The target is a ribosomal-protein-alanine acetyltransferase from Rhodobacterales. Its binding site combines aromatic side chains from a helix and nearby strands with loops and several acidic residues.

Target sequence: MTRIHVRPGRPFDAGAMAALLNAIIARGGSTAFTTPVTGDVLRDWMAAGDAWHVAEQDGDVIGFQWVGPHADLPADTCDIATFVALDRHGLGVGSALFDASRRAARDRGYRFIVAVIRADNAGGLAYYGSRGFEITRHLPSQRLDDGTTVDKVLTSYRL

The starting design, an 84-residue minibinder: MKISDFSEEALEQLFEYYARLRSQGFEGELQYMANRHNMSLEAFREKFPDIGEEEAKKLWAFWREHPAELDAYLAEKLKKLKKQ

In silico complex, binder last:
Amino acid sequence: MTRIHVRPGRPFDAGAMAALLNAIIARGGSTAFTTPVTGDVLRDWMAAGDAWHVAEQDGDVIGFQWVGPHADLPADTCDIATFVALDRHGLGVGSALFDASRRAARDRGYRFIVAVIRADNAGGLAYYGSRGFEITRHLPSQRLDDGTTVDKVLTSYRL
Amino acid sequence: MKISDFSEEALEQLFEYYARLRSQGFEGELQYMANRHNMSLEAFREKFPDIGEEEAKKLWAFWREHPAELDAYLAEKLKKLKKQ
Repeated sequence: MTRIHVRPGRPFDAGAMAALLNAIIARGGSTAFTTPVTGDVLRDWMAAGDAWHVAEQDGDVIGFQWVGPHADLPADTCDIATFVALDRHGLGVGSALFDASRRAARDRGYRFIVAVIRADNAGGLAYYGSRGFEITRHLPSQRLDDGTTVDKVLTSYRL
Repeated sequence: MKISDFSEEALEQLFEYYARLRSQGFEGELQYMANRHNMSLEAFREKFPDIGEEEAKKLWAFWREHPAELDAYLAEKLKKLKKQ
């Protein structure tokens, strides 16, 4: 049984994080990201001081999680995004990532963590729900960058 | 070049684009940054057709070459708007 190690994301992780994210983008049918994201984009974003964590197994980055501000949320509320390698689900990667991100969010003085996810994303709903997130708002007919619409939900965790 | 070299109209159009994407959380932030890395001048002009050709070329170059300075300006403008 191989252990998963979670640590803060660093600029040198950006290439591996981009590769992981691009694999998820290519699989999931998301039309908002039709071109691959480069490591340089993620590296530049990481310089902004948001909280990033990576999960490693056998020297490979197999997941990452981001916590940062959201323009439409109150100042005491942060946003969260979670990405786990497609072949590494069910290993507790997301749980280990959240433990670290929750601590980072608390240390930064946030009172709430919010995830905004597609209503048809059953895996995401189950993930956040099992961590204690509760749906607080439905966001029907959210327009994506390509002009299509999806229903989303806002789910909230109290720190 | 400096931010003050650009017209208020051009900066406002870029600000509206920035603010709209920032309202979309992680996905919007990623899209904004990826577009800055990947968007051609031609695509930039199509997205902001009301900016004159020469100003669009200069703003596109400035956006890509001085991202920290421009993002700080846009972020401060957004912060002021949200405090109202």

Every structure and effect on binding here is computed, not measured. Each variant is built on the best design so far, called the parent.

## Variant 1: F26Y/A34K

On binder helix 2, F26 nestles among target W45, W52, W66, A81 and F83, while A34 grazes target V41. Does the binder attach better after F26Y/A34K?

Prediction: No, far less well. No reliable pose emerges. Burying a hydroxyl or a charge against nonpolar surface may be costly, but either swap could be responsible.

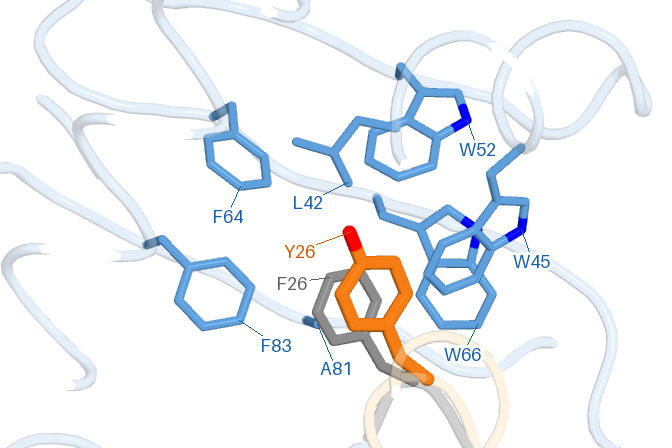
F26Y overlaid on the parent's pose near target W45, W52 and W66, with the old side chain gray, the new orange and target residues blue. Throughout, dashed lines are the polar contacts of just the one model drawn; the description keeps to bonds found in a majority of the models.

## Variant 2: E29S/A34L

Binder E29 rests on target W45, and A34 hardly reaches target V41. Does E29S/A34L hold the target more firmly?

Prediction: Yes, more firmly, and it becomes the parent. S29 keeps the tryptophan contact, while L34 meets target F33 and V41. Leucine plausibly fills a hydrophobic gap, though neither swap is tested alone.

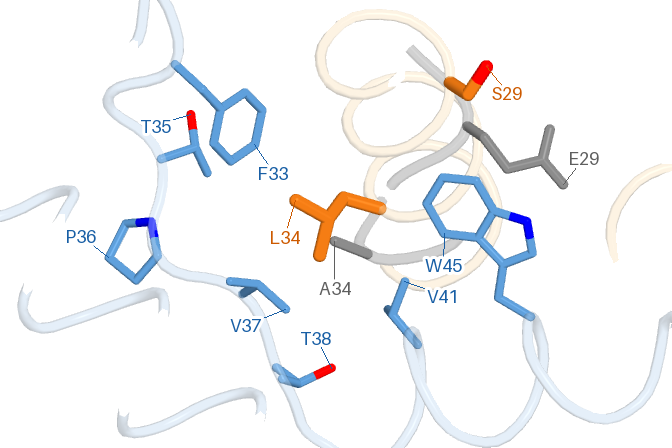
E29S/A34L beside target F33, V41 and W45.

## Variant 3: M33F

Binder M33, also on helix 2, leans on target W45. Where does M33F stand relative to the parent?

Prediction: Far ahead, and it is carried forward. The new ring contacts target D44, W45 and A48. A broad, rigid aromatic probably covers this helix face better than flexible methionine.

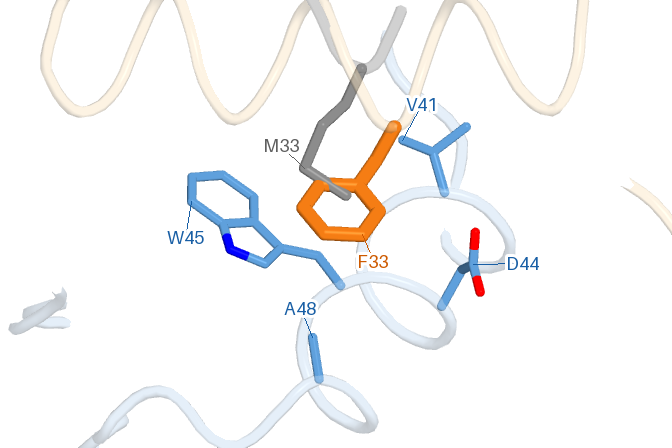
M33F with target D44, W45 and A48.

## Variant 4: L78K

On binder helix 5, L78 sits against target A71. Is binding preserved, improved or reduced by L78K?

Prediction: Greatly reduced. K78 forms a salt bridge with target D72, but the pose shifts and binder R22 loses target D50, P69 and A71. The new charge pair apparently cannot repay those losses.

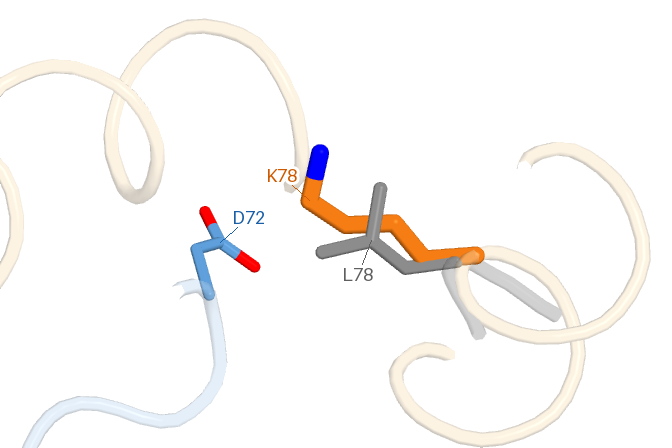
L78K and target D72, with the old binder overlaid on the new pose.

## Variant 5: E27D/S29A/K79E

Binder E27 hydrogen-bonds to target T31 and touches target F33, S29 meets target W45, and K79 has no lasting contact. How does E27D/S29A/K79E stack up against the parent?

Prediction: Ahead, making it the new parent. D27 only brushes target F33, A29 stays on target W45, and E79 remains free. Binder K82 gains a hydrogen bond to target P74's backbone. Alanine may stabilize helix 2, but the swaps' contributions cannot be separated.

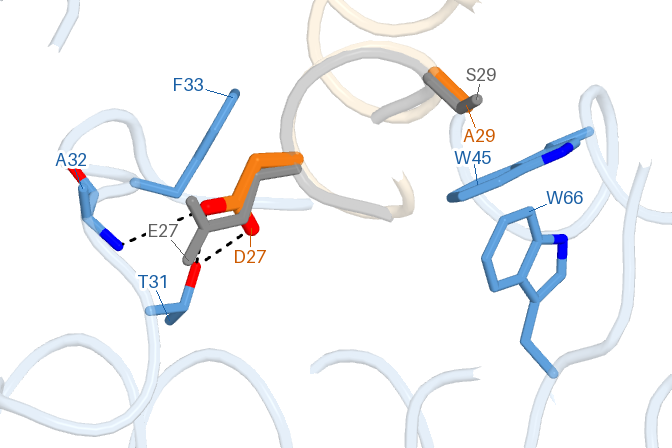
E27D and S29A near target T31, F33 and W45.

## Variant 6: D27K

Binder D27 makes only glancing contact with target F33. Does D27K improve binding, or is it a liability?

Prediction: It's a serious liability. The binder docks differently, with K27 touching target W66 and A81 and forming a salt bridge to target D79. That attraction may draw it out of a better arrangement.

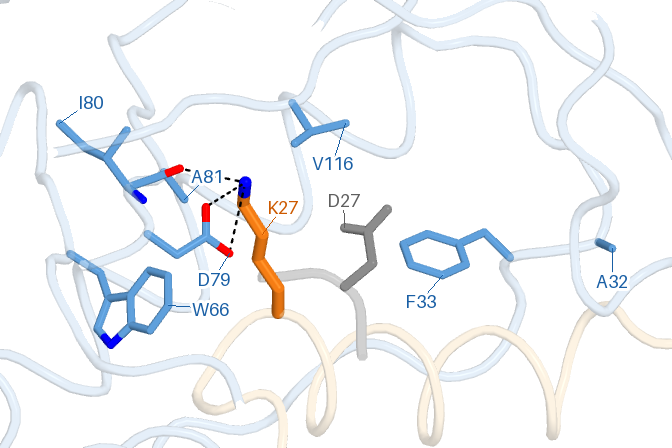
D27K with target W66, D79, I80 and A81.

## Variant 7: K82F

Binder K82, on helix 5, hydrogen-bonds to the backbone of target H70, L73 and P74. Does K82F make the binder attach better?

Prediction: No, less well. F82 lies along target A71 to P74 but cannot donate side-chain hydrogen bonds, which this loop seems to favor over packing alone.

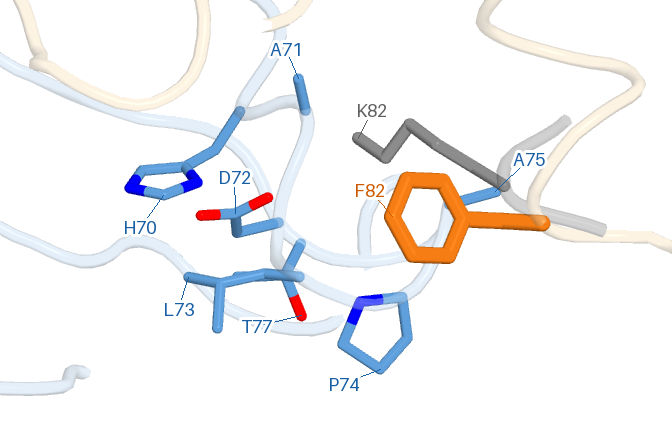
K82F beside the target loop from H70 to A75.

## Variant 8: F33S

Binder F33 covers target D44, W45 and A48. Is the target held more firmly after F33S?

Prediction: No, far less firmly. Serine hydrogen-bonds to target V41's backbone, evidently a poor exchange for the ring's broad contact.

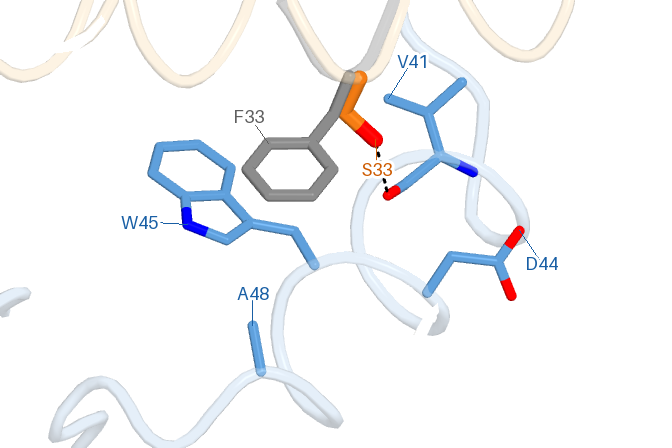
F33S with target V41, D44, W45 and A48.

## Variant 9: R22P/P67I

On binder helix 1, R22 forms a salt bridge with target D50, touches P69 and shares a backbone hydrogen bond with A71. Binder P67 skims target D44. Where does R22P/P67I stand against the parent?

Prediction: Far behind. I67 settles against target D44, but P22 keeps no stable contact. Proline lacks both the charge and a backbone NH, making it the likelier, though unproven, culprit.

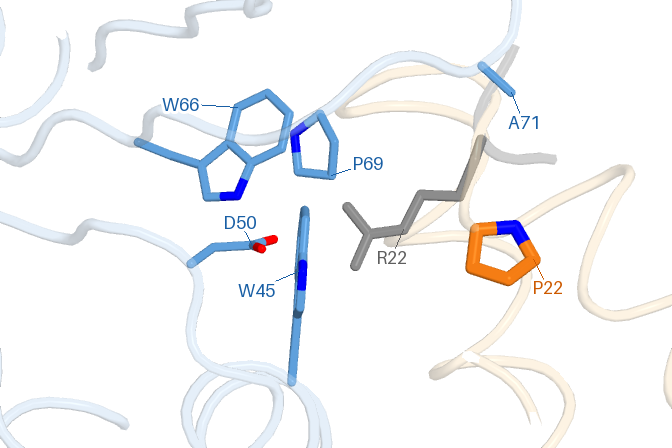
R22P near target D50, P69 and A71.

## Variant 10: A19I

Binder A19, on helix 1, just reaches target A71. Does A19I preserve, improve or reduce binding?

Prediction: Binding is preserved, and the parent stays. Isoleucine makes fuller contact with target A71, but extra packing here seems to add little.

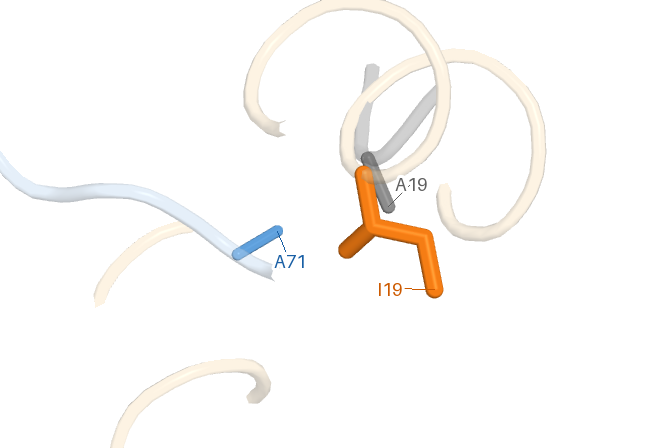
A19I next to target A71.

## Variant 11: D27W

Binder D27 sits at the fringe of target F33. How does D27W compare with the parent?

Prediction: Roughly level, so D27 stays. Tryptophan spreads across target L21, I25, T31, F33 and F83. The contacts don't explain why this brings no gain.

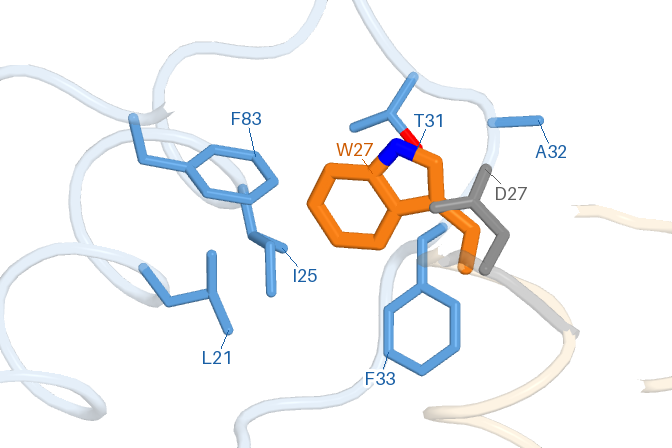
D27W among target L21, I25, F33 and F83.

## Variant 12: R22I

Binder R22 links target D50 with P69 and A71. Is R22I a help or a liability?

Prediction: A liability. Isoleucine rests on target P69, H70 and A71, but the salt bridge and backbone hydrogen bond disappear, suggesting that those polar links matter.

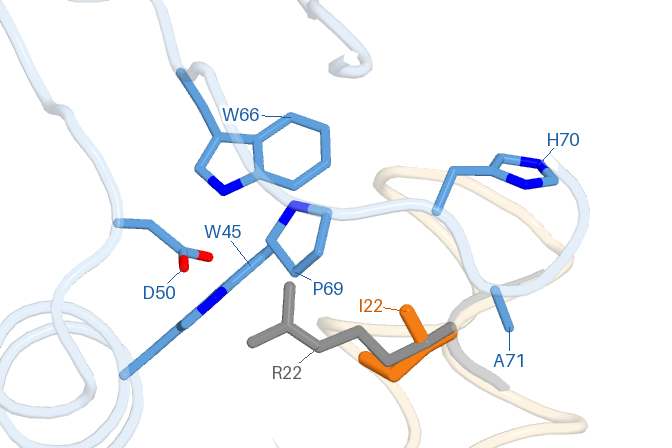
R22I with target D50, P69, H70 and A71.

## Variant 13: A19L/F33N/L34I

Binder A19 grazes target A71, binder F33 spans target D44, W45 and A48, and binder L34 touches target F33, V37 and V41. Does A19L/F33N/L34I attach better?

Prediction: No, far less well. L19 adds little contact, N33 keeps only target W45, and I34 loses target V37. Given the F33S result, removing the ring is probably a major cost.

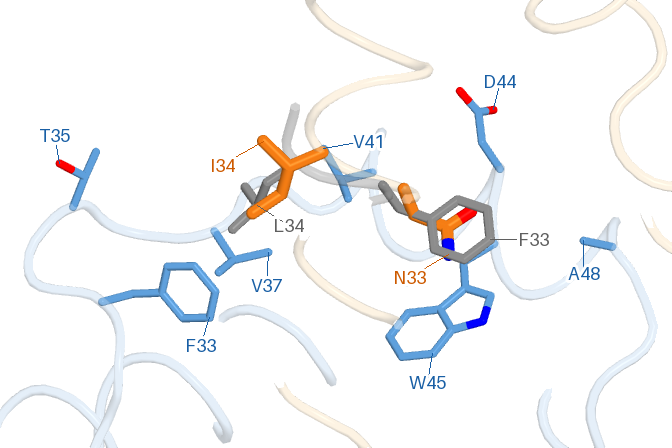
F33N and L34I near target V37, V41, W45 and A48.

## Variant 14: H37Y

On binder helix 2, H37 contacts target D40 and V41 and hydrogen-bonds to D44. Does H37Y give a firmer hold?

Prediction: No, a much weaker one. The pose shifts, and tyrosine retains only target V41. The longer ring may not fit where histidine makes its hydrogen bond.

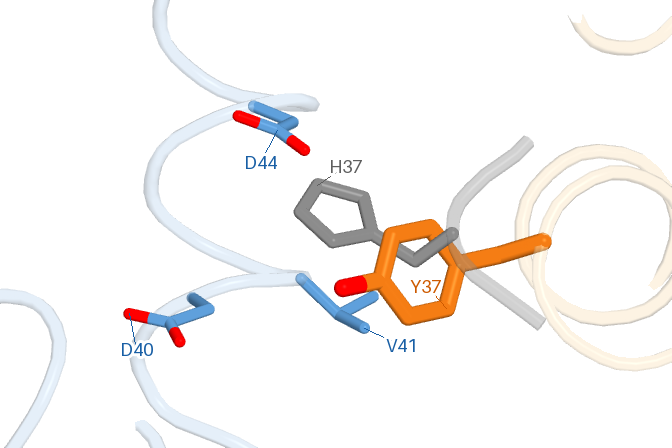
H37Y beside target D40, V41 and D44.

## Variant 15: R22T/S23N/D71L

Binder R22 pairs with target D50, S23 meets target H70 and D72, and binder D71 rests on target A48. Where does R22T/S23N/D71L land relative to the parent?

Prediction: Far behind. N23 adds a hydrogen bond to target D72 and L71 keeps target A48, but T22 scarcely reaches the loop. As with R22I, losing arginine's links probably contributes.

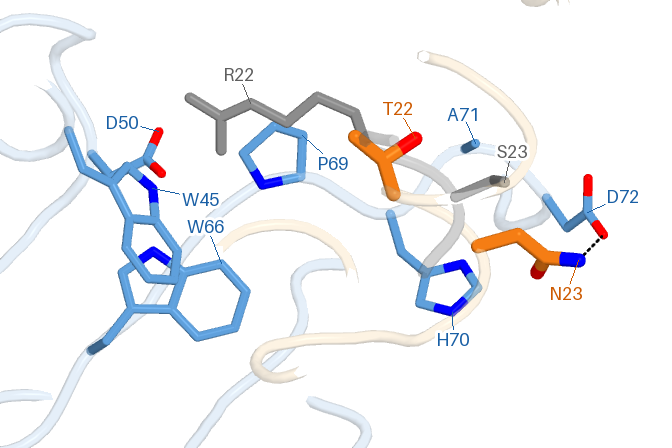
R22T and S23N near target D50, H70 and D72.

## Variant 16: D27S/K82R

Binder D27 brushes target F33, while K82 bonds to the target loop's backbone. Is binding preserved, improved or reduced following D27S/K82R?

Prediction: Sharply reduced. In a different pose, S27 touches target W66 and hydrogen-bonds to D79, while R82 finds no lasting partner. Either swap might drive the rearrangement.

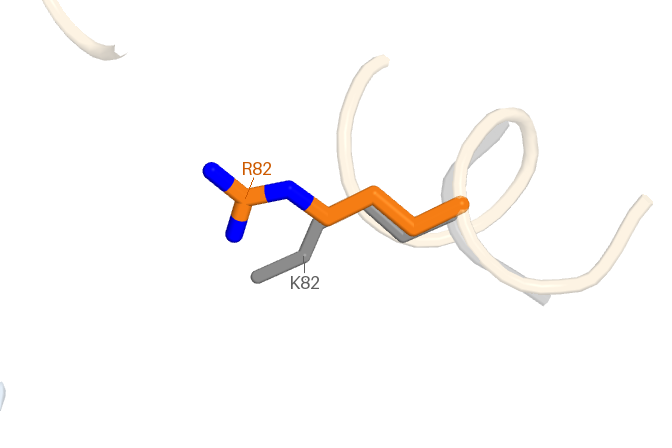
K82R, with the old binder overlaid on the new pose and no target residue near enough to draw.

## Variant 17: S23D/L78F/K82F

Binder S23, L78 and K82 all contact the target loop from H70 to A75. How does S23D/L78F/K82F stack up against the parent?

Prediction: Behind it. Both rings touch target A71, but lysine's hydrogen bonds vanish. D23 bonds to target D72's backbone while sitting near its negative charge. Lost bonds and repulsion could both contribute.

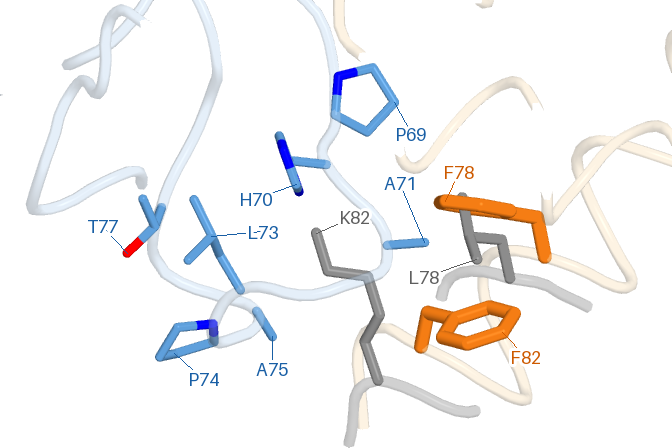
L78F and K82F with target P69, A71 and P74.

## What this target wants

The best design is variant 5, predicted to bind far better than the start. Altogether it carries E27D/E29A/M33F/A34L/K79E.

Its sequence: MKISDFSEEALEQLFEYYARLRSQGFDGALQYFLNRHNMSLEAFREKFPDIGEEEAKKLWAFWREHPAELDAYLAEKLEKLKKQ

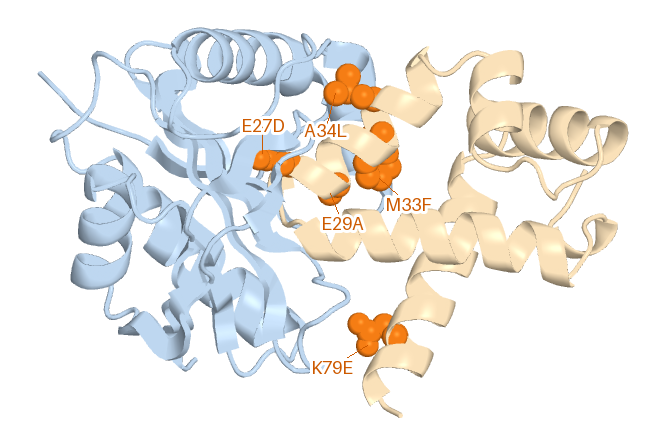
The final complex, with the target pale blue, the binder pale orange and side chains changed from the start as orange spheres.

The predictions favor a hydrophobic face on binder helix 2: F26 in the target's aromatic pocket, A29 and L30 against target W45, and L34 on target F33, V37 and V41. Phenylalanine at binder position 33 has the clearest support.

Around that core, they favor specific polar partners: binder R22 for target D50, binder H37 for target D44, and binder K82 for the loop backbone, with nonpolar binder L78 beside target A71.

They disfavor small polar residues at binder position 33, trading those polar partners for hydrophobic bulk, and lysine at binder positions 27 or 78, where new salt bridges come with altered poses. Extra packing at binder positions 19 and 27 is tolerated but brings no predicted gain.